# Fitting a nanobody to a greasy patch with acidic neighbors

How do you cover exposed hydrophobic side chains while satisfying the charges beside them? That is the problem at this site on an ABM domain-containing protein from Bacteroidota, where valine, leucine and phenylalanine share a surface of helices, loops and strand with several glutamates.

The target: MSNIQVTAKFKIHPGKEEAFKELAQACMASVKEKDTGTLQYDWYFSQDGSECRVRETYTNSNAVLAHVTNLGPLFGQVLELSEFTPEIYGDASDALVGVVEAFSPEVFAQYQGL

The starting nanobody: QVQLVESGGGLVQAGGSLRLSCAASGSSISKALLGWYRQAPGKQRELVATILPADVAFYADSVKGRFTISRDNAKNTVYLQMNSLKPEDTAVYYCRHLRKIGPILYDYWGQGTQVTVSS

All structures and binding outcomes here are computed predictions, not measurements. Numbering is sequential along each chain, with no antibody scheme applied. Each step mutates the baseline, meaning the best nanobody so far.

## Step 1: Leu33Phe

Leu33Phe has essentially no effect on predicted binding. In CDR1, leucine rests against target Phe103. Phenylalanine keeps that contact and also reaches target Leu79, but the extra reach earns nothing, so leucine stays.

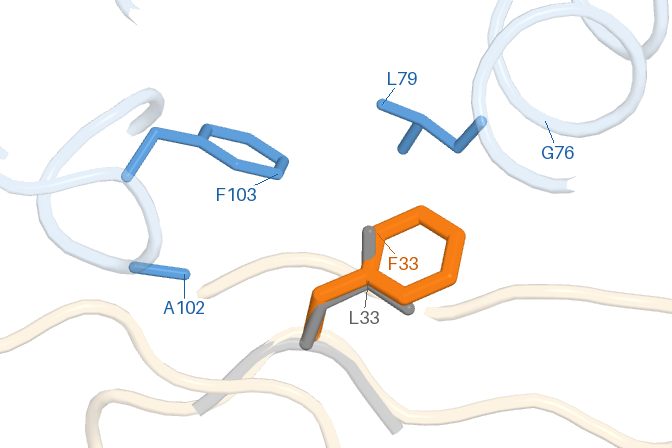
Leu33Phe near target Leu79 and Phe103, with the old side chain gray, the new one orange and target residues blue. The close-ups each come from a single predicted structure, whose polar contacts are dashed; the description keeps to bonds found in a majority of the models.

## Step 2: Ala54Tyr and Asp55Gly

Together, Ala54Tyr and Asp55Gly seem not to matter for modelled binding. In CDR2, alanine grazes target Gly98 and Val99, whereas tyrosine lies against target Asp94, Ala95 and Gly98. Neither residue at position 55 makes a lasting contact. The baseline stands.

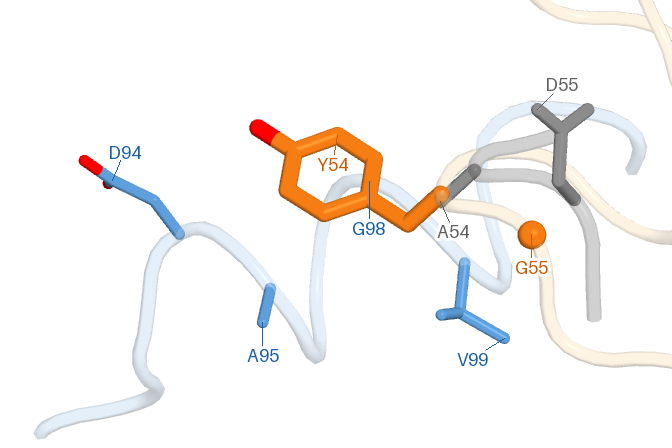
Ala54Tyr and Asp55Gly, with target Asp94, Ala95, Gly98 and Val99.

## Step 3: Pro53Ile and Lys100Val

After Pro53Ile and Lys100Val, predicted affinity is far lower. In the baseline, the proline meets target Glu101 and Ala102. The CDR3 lysine forms a salt bridge with target Glu83, a hydrogen bond to Thr85 and a backbone pairing with Ala102. The variant cannot be placed reliably, and either mutation could be responsible.

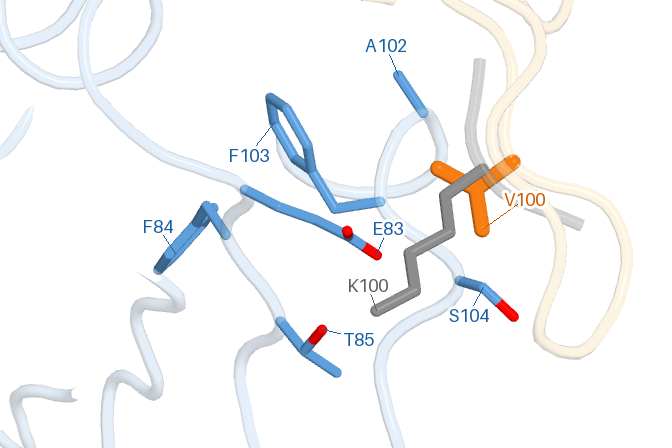
Lys100Val laid onto the baseline pose, near target Glu83, Thr85 and Ala102.

## Step 4: Lys31Arg

The computed effect of Lys31Arg on binding is neutral. Both side chains form a salt bridge from CDR1 to target Glu101, suggesting that either positive group serves. Lysine is retained.

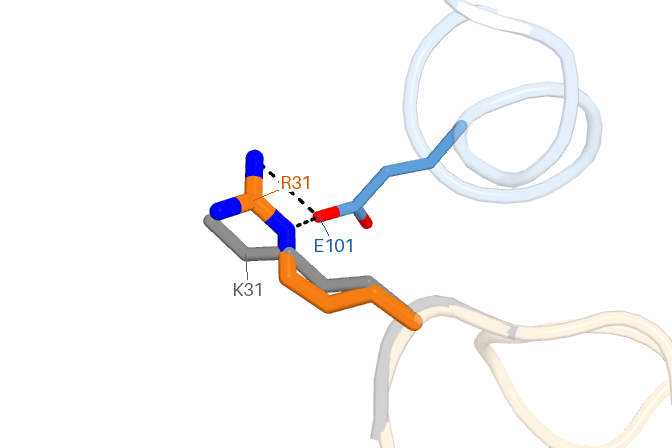
Lys31Arg beside target Glu101.

## Step 5: Ile29Phe

Ile29Phe appears to make no difference to predicted binding. This CDR1 position has no persistent target contact with either side chain. A salt bridge appears between nanobody Arg96 and target Glu80 without evident benefit, and the baseline is unchanged.

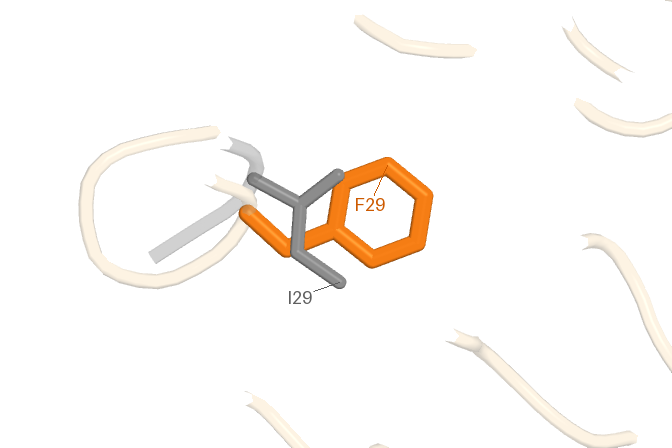
Ile29Phe, with no target residue close enough to draw.

## Step 6: Pro53Val and Arg99Lys

With Pro53Val and Arg99Lys, expected affinity falls sharply, and no trustworthy pose emerges. The arginine only brushes target Ala102, and lysine preserves its charge. Suspicion therefore falls on losing the proline, whose ring may shape CDR2, though the pair cannot establish that.

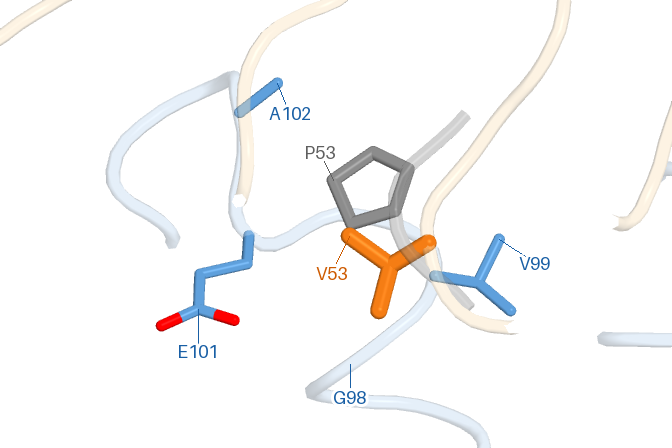
Pro53Val laid onto the baseline pose, near target Val99, Glu101 and Ala102.

## Step 7: Leu33Met and Ile104Thr

Leu33Met with Ile104Thr has a favorable effect on predicted binding. The flexible methionine touches both target Leu79 and Phe103, where leucine meets only Phe103. Nanobody position 104 makes no stable contact before or after. This step cannot divide the credit, and both mutations enter the baseline.

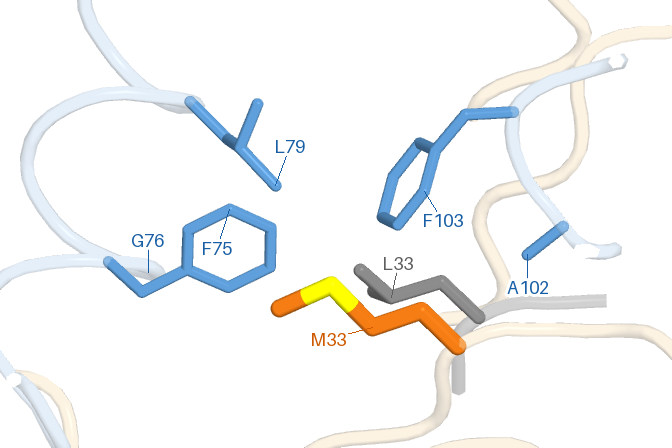
Leu33Met among target Phe75, Leu79 and Phe103.

## Step 8: Leu105Gly

Leu105Gly seems to hurt modelled binding badly. The CDR3 leucine leans on target Glu83, and glycine has no side chain to replace it. Contacts in CDR2 also disappear: nanobody Leu52 leaves target Phe103, and nanobody Val56 leaves target Val99. Lost packing and a looser loop may unsettle the wider interface.

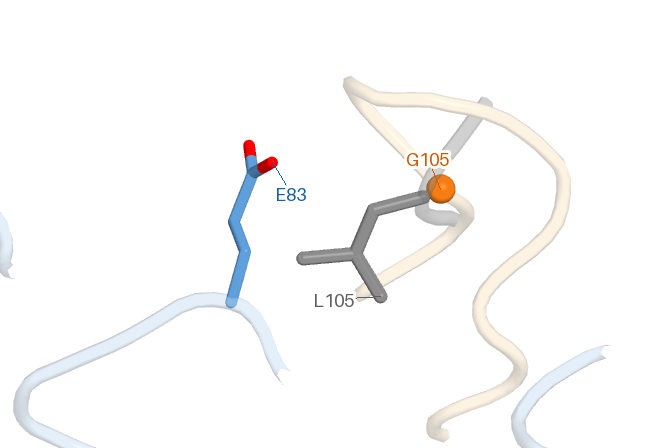
Leu105Gly beside target Glu83.

## Step 9: Met33Leu

After Met33Leu, computed affinity is lower. The contact with target Leu79 goes, as does one between nanobody Tyr37 and target Glu80. Because nanobody Thr104 remains, this reversal isolates a contribution from methionine, which stays. Phenylalanine also reaches target Leu79 without helping, so methionine's advantage may lie in how its flexible chain fits.

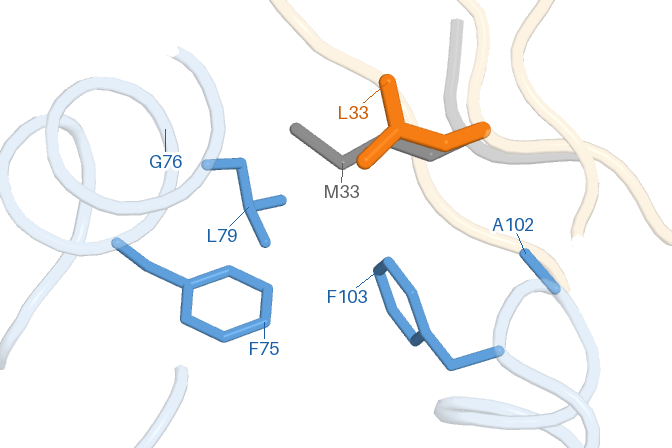
Met33Leu among target Phe75, Leu79 and Phe103.

## Step 10: Phe58Ile and Leu105Tyr

The net effect of Phe58Ile and Leu105Tyr on predicted binding is negligible. Isoleucine keeps target Gly72 but trades Val68 and Thr69 for Pro73. Tyrosine keeps target Glu83, adds Phe84 and Phe103, and hydrogen-bonds to the Phe84 backbone. The mutations may cancel or may both be neutral, and neither is kept.

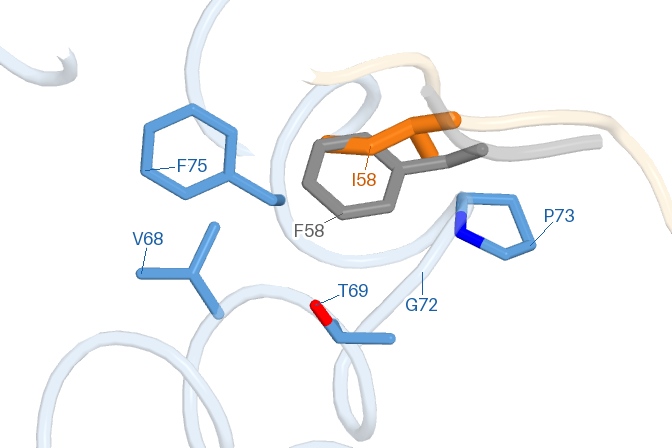
Phe58Ile near target Val68, Thr69, Gly72 and Pro73.

## Step 11: Arg99Asn and Pro103Leu

Arg99Asn with Pro103Leu appears to weaken predicted binding. Nanobody position 99 skims target Glu101 and Ala102 either way, while the new leucine loses proline's faint touch on target Glu83. The salt bridge from nanobody Lys31 to target Glu101 also breaks. Reduced positive charge or an altered CDR3 shape could be the cause.

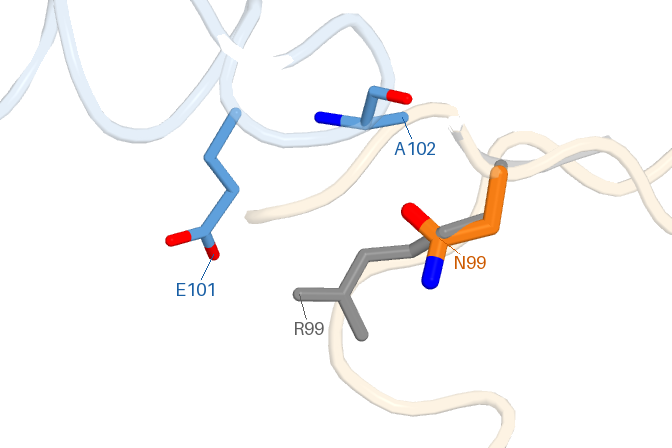
Arg99Asn beside target Glu101 and Ala102.

## Step 12: Lys100Phe

After Lys100Phe, modelled affinity is far lower. The nanobody adopts a different pose, with the ring against target Phe75, Leu79, Val99 and Phe103. Those hydrophobic contacts apparently cannot replace lysine's salt bridge to target Glu83 and hydrogen bonds to Thr85 and Ala102, which may hold the nanobody in register.

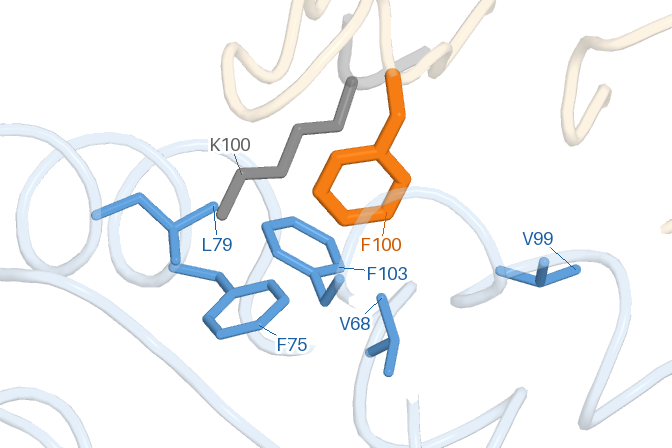
Lys100Phe near target Phe75, Leu79, Val99 and Phe103, with the old binder laid onto the new pose.

## Step 13: Lys31Tyr

Lys31Tyr is unfavorable for predicted binding. Tyrosine still touches target Glu101 but cannot form the salt bridge. Since arginine is tolerated here, charge looks like the useful property.

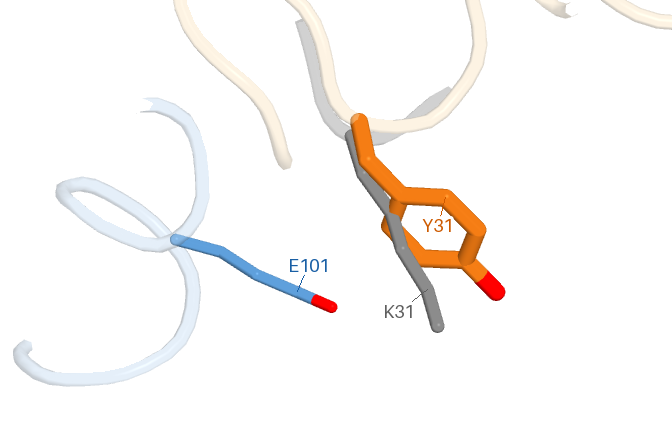
Lys31Tyr beside target Glu101.

## Step 14: Ala32Phe

Ala32Phe seems to harm computed binding. Despite its size, the ring makes only the glancing contact with target Ala102 that alanine does. The contacts do not explain the loss.

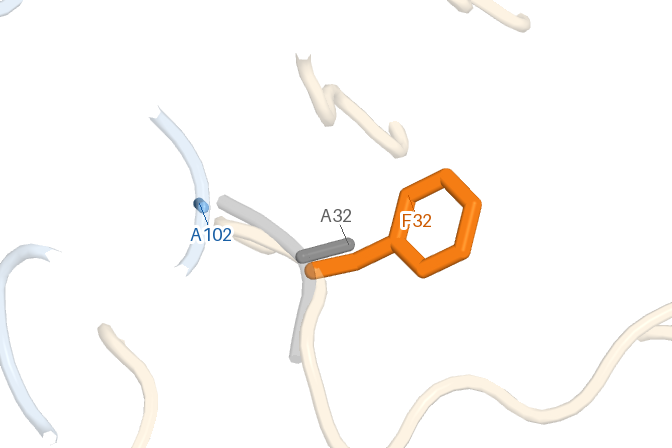
Ala32Phe beside target Ala102.

## Step 15: Ala54Leu

After Ala54Leu, predicted affinity is higher. Alanine hardly reaches target Val99, while leucine settles against Ala95, Gly98 and Val99 on that helix. Nanobody Arg96 also gains a hydrogen bond to the backbone of target Leu79. Covering the valine may be what distinguishes leucine from the tyrosine in step 2, although that variant carries a second mutation. Leucine joins the baseline.

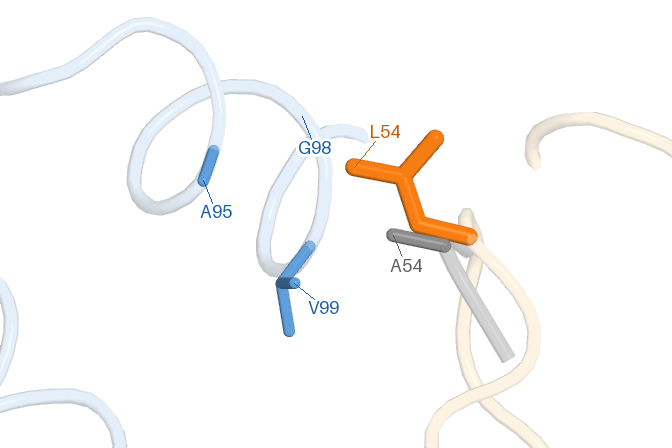
Ala54Leu with target Ala95, Gly98 and Val99.

## Step 16: Phe58Tyr

Phe58Tyr has an unfavorable effect on modelled binding. With a hydroxyl added, the ring keeps target Gly72 but shifts from Val68 and Thr69 to Pro73 and Phe75. Nanobody Arg96 loses its new hydrogen bond, hinting that the longer side chain disturbs the fit.

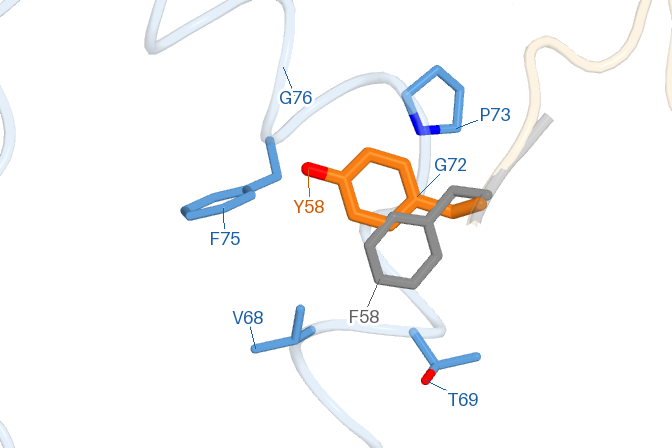
Phe58Tyr near target Val68, Thr69, Gly72, Pro73 and Phe75.

## Step 17: Pro53Ile and Lys100Arg

Pro53Ile with Lys100Arg seems to damage predicted binding severely. The baseline proline sits against target Val99 and Ala102, and the lysine links target Glu83, Thr85 and Ala102. The variant has no dependable pose to compare. Keeping the positive charge does not rescue this pair, but arginine alone remains untested.

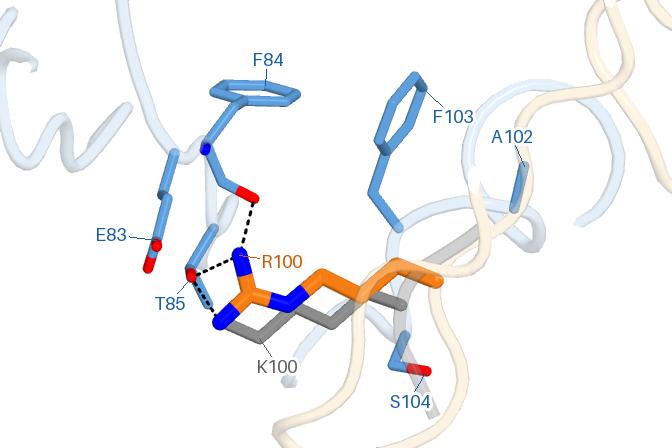
Lys100Arg laid onto the baseline pose, near target Glu83, Thr85 and Ala102.

## Step 18: Phe58Asn

With Phe58Asn, expected affinity rises. The smaller, polar asparagine gives up target Val68 and Thr69, keeping only Gly72. Meanwhile, nanobody Leu98 switches from target Phe103 to Leu79. The local contacts offer no clear explanation, though the nanobody may seat itself more comfortably. The mutation is carried forward.

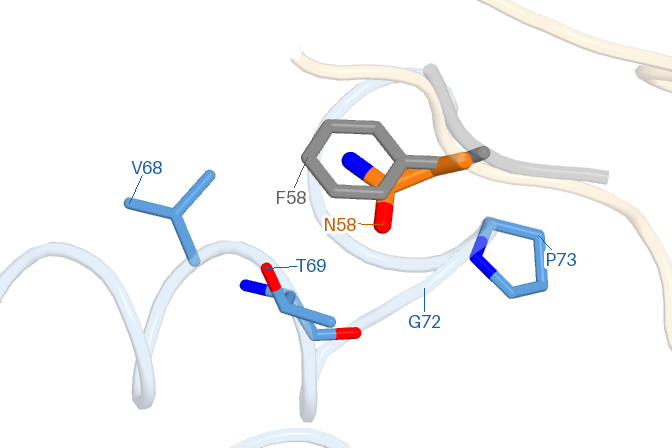
Phe58Asn near target Val68, Thr69, Gly72 and Pro73.

## What this target wants

The best design combines Leu33Met, Ala54Leu, Phe58Asn and Ile104Thr. Its interface is modelled with confidence, and its predicted binding is far better than the starting nanobody's.

Its sequence: QVQLVESGGGLVQAGGSLRLSCAASGSSISKAMLGWYRQAPGKQRELVATILPLDVANYADSVKGRFTISRDNAKNTVYLQMNSLKPEDTAVYYCRHLRKIGPTLYDYWGQGTQVTVSS

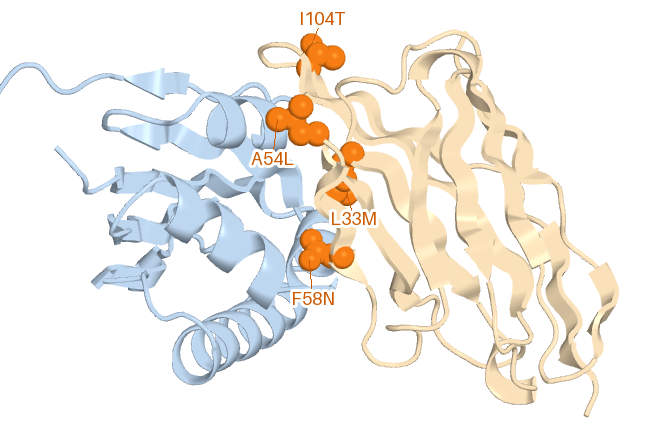
The final complex, with the target pale blue, the nanobody pale orange and the side chains that differ from the start as orange spheres.

The predictions favor aliphatic side chains on the hydrophobic surface: nanobody Met33 across target Leu79 and Phe103, and nanobody Leu54 against target Ala95, Gly98 and Val99. For the glutamates they favor positive partners, with nanobody Lys100 at target Glu83 and lysine or arginine at position 31 facing target Glu101. Framework Arg45 also pairs with target Glu80, although no step tests it.

Elsewhere on the nanobody, they prefer a small, polar asparagine to phenylalanine or tyrosine at position 58, and a substantial side chain such as leucine at 105. Keeping Pro53 looks prudent: every variant without it fares far worse, though each carries a second mutation.

They argue against removing the charge at nanobody positions 31 or 100, putting glycine at 105, or adding a bulky ring at 32. On this target, a side chain that touches more residues does not necessarily improve predicted binding.